Designing an antibody Fv against NFATC2-interacting protein

Target sequence: MRKSEPLQSVVDHMATHLGVSPSRILLLFGETELSPTATPRTLKLGVADIIDCVVLASSPEATETSQQLQLRVQGKEKHQTLQVSLSQDSPLKTLMSHYEEAMGLSGQKLSFFFDGTKLSGRELPADLGMESGDLIEVWG

Starting heavy (HC) and light (LC) variable domains, each numbered sequentially: VH: QVQLVQSGAEVKKPGSSVKVSCKASGGSFGNGSVSWVRQAPGQGLEWMGGIIVEISGANYAQKFQGRVTITADESSAYMELSSLRSEDTAVYYCATRDPFIFPTGLAYWGQGTLVTVSS VL: DIQMTQSPSTLSASVGDRVTITCRASQNIYNNLAWYQQKPGKAPNLLIYKASNLHTGVPSRFSGSGSGTEFTLTISSLQPDDLATYYCQQRYDKPTFGQGTKVEVK

All structures and binding outcomes here are computed predictions, and none has been measured.

How would HC I52->L/HC T104->D change the interaction with the target? In the starting design, our first template, I52 in CDR-H2 rests against target F113 and W139, and the backbone of T104 in CDR-H3 hydrogen-bonds to target D115. The substitutions are predicted to weaken binding greatly. No reliable pose emerges. Leucine may fit the aromatic patch poorly, or the new aspartate may repel D115.

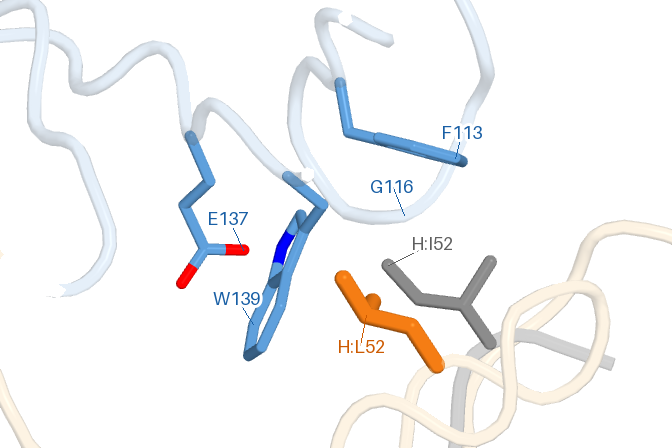
HC I52->L near target F113 and W139, with the old side chain gray, the new one orange and target residues blue. These views use one predicted model apiece and draw its polar contacts as dashes; some don't hold up in repeat predictions, and the text doesn't count them.

Does HC E54->N/HC F102->S show enhanced affinity over the template? E54 forms a salt bridge with target K118, and F102 lies against target T117. No, predicted affinity is sharply diminished. The model cannot place this candidate confidently, and losing either the charge or the ring could be responsible.

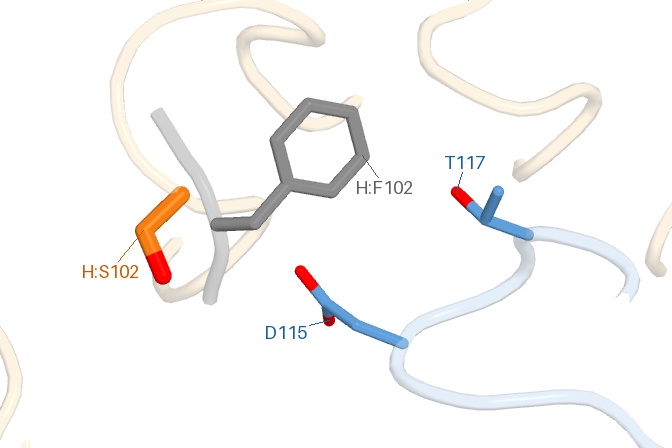
HC F102->S, laid onto the template's pose, near target D115 and T117.

Is LC R91->N a poorer binder than the template? R91 in CDR-L3 only grazes target D115. Yes, it is predicted to be poorer. Its pose is uncertain, and so faint a contact hardly explains the loss, though positive charge near D115 may help.

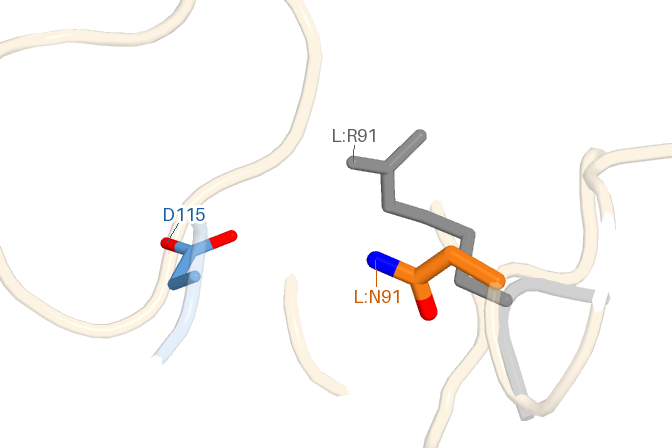
LC R91->N near target D115.

Would swapping the template for HC R97->I/LC D93->S improve our hit? R97 packs against target D115, forms a salt bridge with it, and hydrogen-bonds to its backbone and to target T117. D93 merely brushes target R72 and Q74. No, the model predicts a major setback. There is no dependable pose. Isoleucine cannot supply arginine's polar bonds, making it the likelier cause, although neither substitution is tested alone.

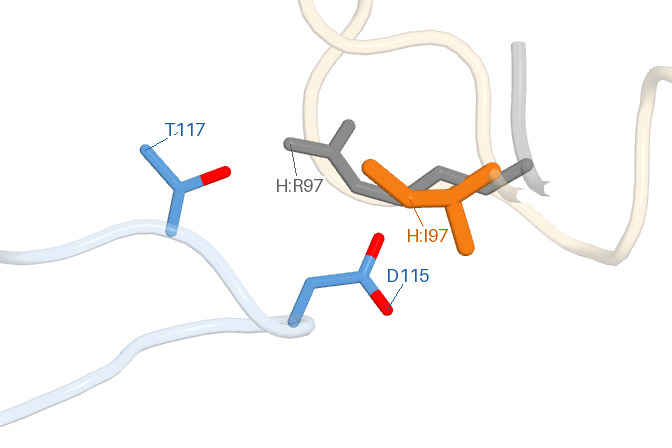
HC R97->I near target D115 and T117.

Would HC I55->S/LC Y30->R be an affinity-maturing change? I55 sits against target F113 and W139, while Y30 in CDR-L1 covers target S132 and G133. No, it severely erodes predicted affinity. The candidate finds no convincing pose, perhaps because a small polar serine leaves the aromatic patch uncovered or a flexible arginine replaces a flat ring poorly.

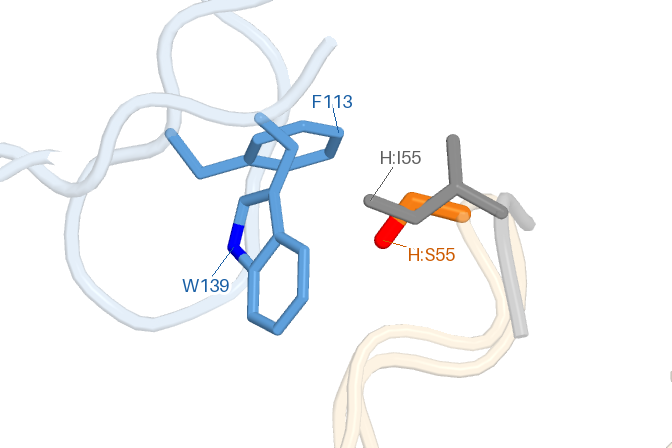
HC I55->S, laid onto the template's pose, near target F113 and W139.

How would HC I52->V/LC N32->L change the interaction? I52 packs against target F113 and W139, and N32 lightly touches target G133 and D134. The pair is expected to weaken binding considerably. With the pose unresolved, we can only suggest that valine is too short or that leucine suits its polar neighbors badly.

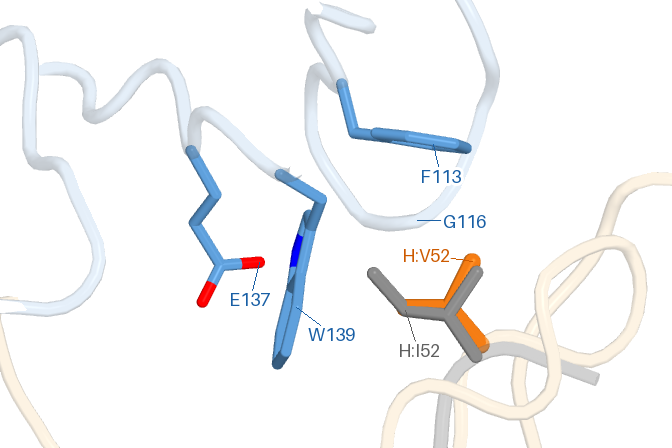
HC I52->V near target F113 and W139.

Does HC S33->I/LC Y92->F show enhanced affinity? S33 in CDR-H1 scarcely reaches target G116. Y92 contacts target R72 and G133 and hydrogen-bonds to R72 through its backbone. Yes, predicted affinity is enhanced, and this becomes the template. I33 now packs against G116, and neighboring HC G32 gains a backbone-to-backbone hydrogen bond with it. F92 keeps its hold on R72 but no longer packs on G133, and HC E54 loses its salt bridge to target K118. Filling the space beside the target glycine plausibly helps, but the credit cannot be divided.

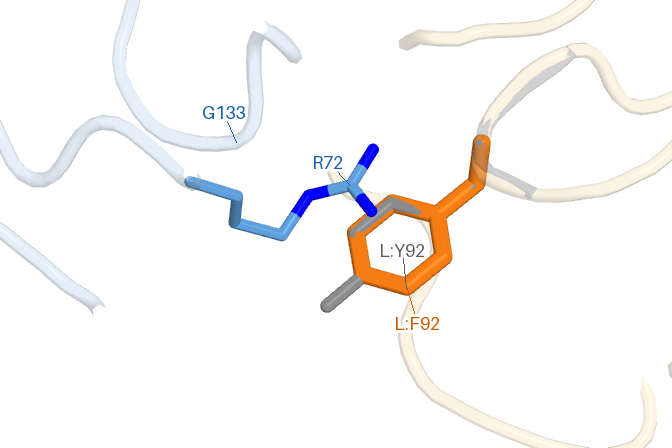
LC Y92->F near target R72 and G133, with the old binder laid onto the new pose.

Is HC I52->F/HC G57->A a poorer binder than this template? I52 meets target F113 and W139, and G57 just skims W139. Yes, it is predicted to be far poorer. No pose can be trusted. Both substitutions add bulk to CDR-H2, which may have little room to spare.

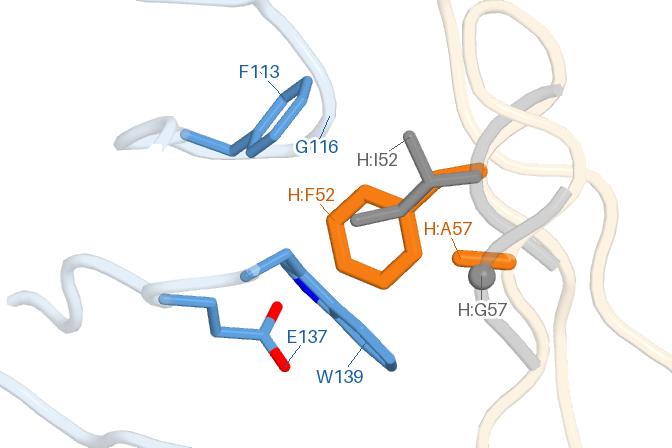
HC I52->F/HC G57->A near target F113, G116, E137 and W139.

Would swapping the template for HC P103->G improve our hit? P103 in CDR-H3 leans on target F114 and D115. Yes, the model predicts an improvement, and G103 is carried forward. The proline's packing gives way to a backbone hydrogen bond with D115. Glycine has the backbone NH that proline lacks, and its flexibility probably lets the loop settle against the target.

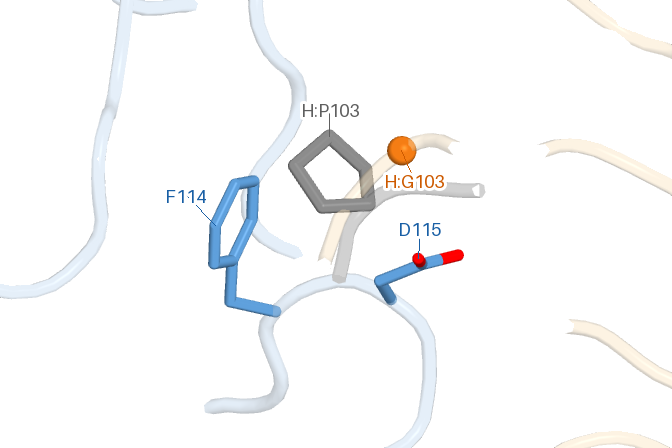
HC P103->G near target F114 and D115.

Would HC F102->G mature affinity? In the current template, F102 packs against target F114, T117 and L128. No, it heavily erodes predicted affinity. G102 makes only a glancing contact with target D115. This lone substitution suggests that the ring's coverage of a largely hydrophobic patch matters much more than extra flexibility here.

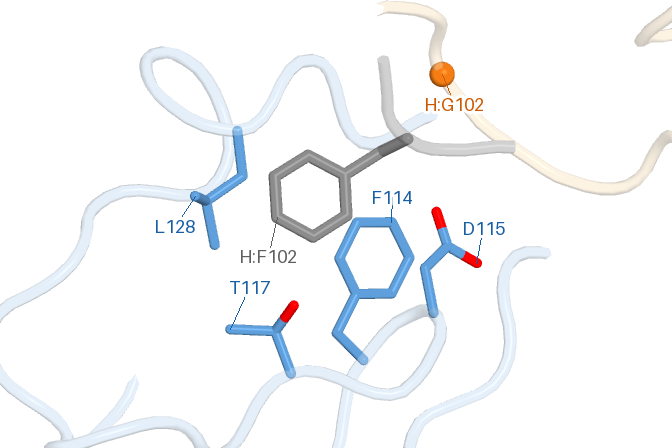
HC F102->G near target F114, D115, T117 and L128.

How would HC I52->V/HC I55->P change the interaction? Both isoleucines press against target F113 and W139, and I52 also reaches target G116. The model expects much weaker binding. It offers no credible pose. Shortening both side chains probably strips packing from the aromatic patch, and proline may also distort the loop.

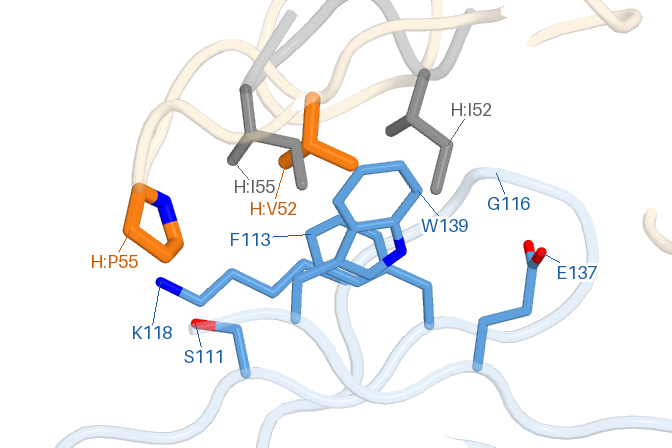
HC I52->V/HC I55->P near target F113, G116 and W139.

Does HC A58->T/HC F102->S show enhanced affinity? A58 is at the fringe of target W139, while F102 covers target F114, T117 and L128. No, predicted affinity is diminished. T58 remains marginal, and S102 keeps only the packing with F114. As with glycine, losing the ring is the likely cost, although T58 may also affect the result.

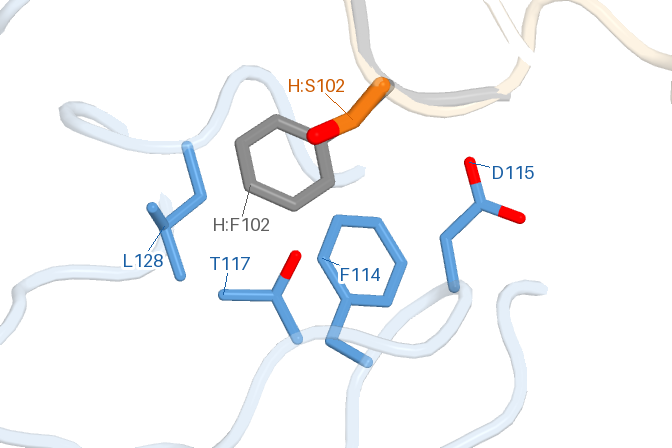
HC F102->S near target F114, D115, T117 and L128.

Is HC G103->V/LC Y30->W a poorer binder? G103 hydrogen-bonds to target D115 through its backbone, and Y30 lies over target S132 and G133. Yes, much poorer by prediction. V103 loses that bond and hardly meets D115. W30 keeps the tyrosine's contacts and adds target Q70, and LC R91 gains a salt bridge to D115, but these gains fall short. A branched valine may prevent the backbone shape that glycine allows.

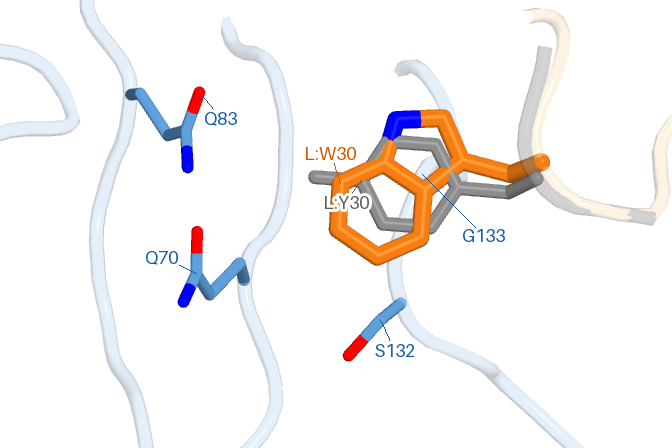
LC Y30->W near target Q70, S132 and G133.

Would swapping the template for HC G32->T/LC Y30->W improve our hit? G32 makes only light contact with target G116, and Y30 rests on target S132 and G133. Yes, it is a predicted improvement, and both substitutions enter the template. T32 grazes target D115 and G116, while W30 again extends to target Q70. The larger ring may help by covering more surface, though its effect is not isolated. The result also points to V103 as the previous candidate's main problem.

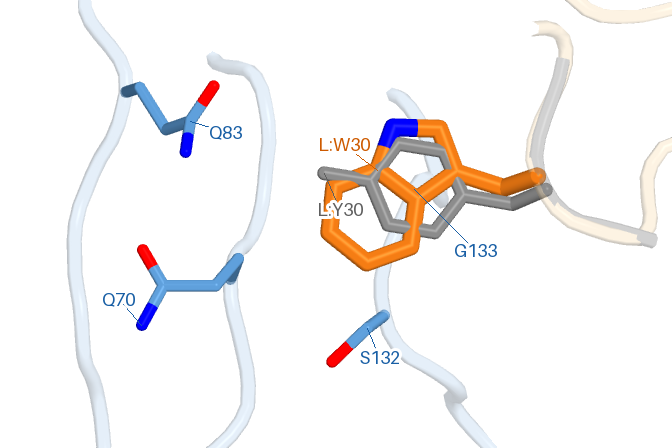
LC Y30->W near target Q70, Q83, S132 and G133.

Would HC N59->Y/LC F92->L mature affinity? N59 hydrogen-bonds to target E137, while F92 packs against target R72 and bonds to it through the backbone. No, it erodes predicted affinity. L92 preserves both interactions, but Y59 loses its hydrogen bond and only brushes target E137 and W139. HC I52 also stops packing on target G116, as does HC E54 on target K118. This suggests that the bulky tyrosine unsettles CDR-H2, though leucine could contribute.

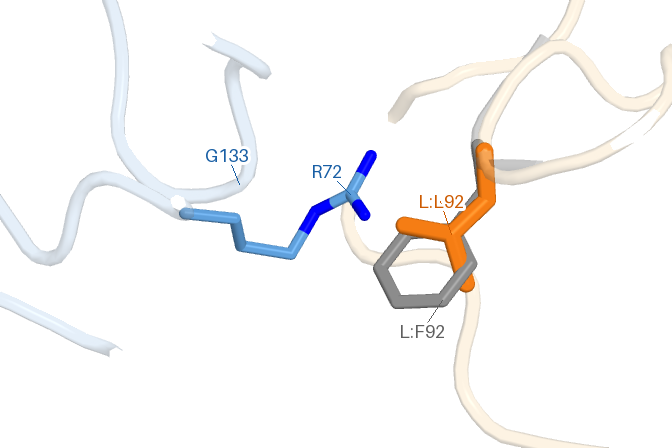
LC F92->L near target R72 and G133.

How would LC K50->S change the interaction? K50 in CDR-L2 forms a salt bridge with target D134. The substitution is predicted to weaken binding greatly. S50 makes only faint contact with target E131, the pose shifts, and LC W30 comes away from target Q70. The long, positive lysine appears to anchor the light chain on this acidic loop.

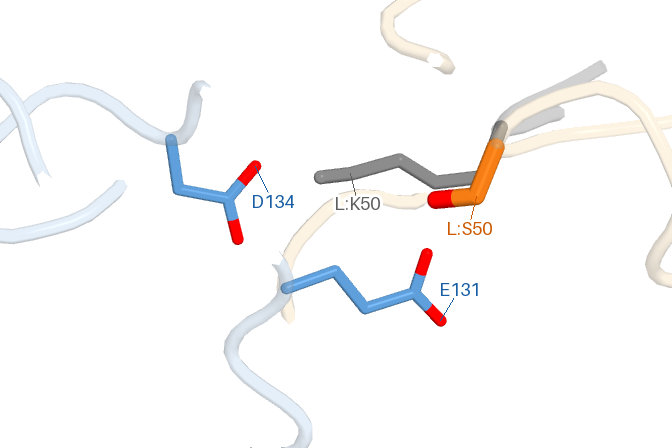
LC K50->S near target E131 and D134.

The best design carries HC G32->T/HC S33->I/HC P103->G/LC Y30->W/LC Y92->F. It has a confidently modelled interface and is predicted to bind far better than the starting design.

Its sequence is: VH: QVQLVQSGAEVKKPGSSVKVSCKASGGSFGNTIVSWVRQAPGQGLEWMGGIIVEISGANYAQKFQGRVTITADESSAYMELSSLRSEDTAVYYCATRDPFIFGTGLAYWGQGTLVTVSS VL: DIQMTQSPSTLSASVGDRVTITCRASQNIWNNLAWYQQKPGKAPNLLIYKASNLHTGVPSRFSGSGSGTEFTLTISSLQPDDLATYYCQQRFDKPTFGQGTKVEVK

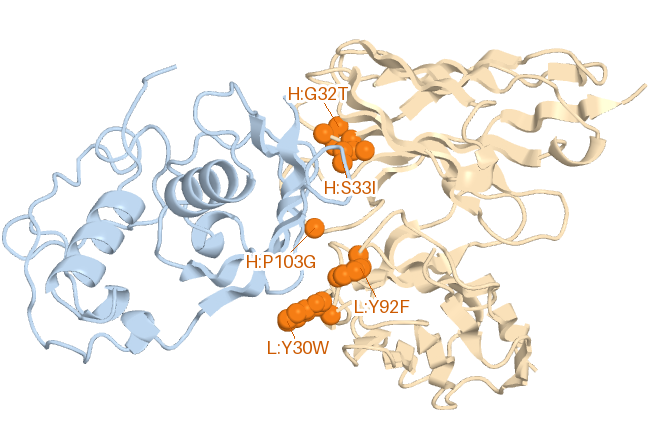
The final complex, with the target pale blue, the binder pale orange and side chains that differ from the start as orange spheres.

The predictions favor a heavy chain that grips the target loop from F114 to K118. That means arginine at HC 97 for target D115 and T117, glycine at HC 103 for a backbone bond to D115, and an aromatic ring at HC 102 over target F114, T117 and L128. Isoleucine at HC 33 adds packing on target D115 and G116. On the neighboring strands, isoleucines at HC 52 and 55 cover target F113 and W139, and a compact polar asparagine at HC 59 bonds to target E137.

On the light chain, the predictions favor lysine at LC 50 opposite target D134 and arginine at LC 91 near target D115. The best design also places a broad ring at LC 30 over target Q70, S132 and G133, and phenylalanine at LC 92 against target R72. Its asparagines at LC 31 and 32 hydrogen-bond to target E131 and the G133 backbone.

The clearest things to avoid, each predicted from a single substitution, are stripping the ring from HC 102, removing the positive charge at LC 50 or 91, and keeping proline at HC 103. Paired substitutions also argue, less directly, against valine at HC 103, tyrosine at HC 59, and replacing HC I52, I55 or R97.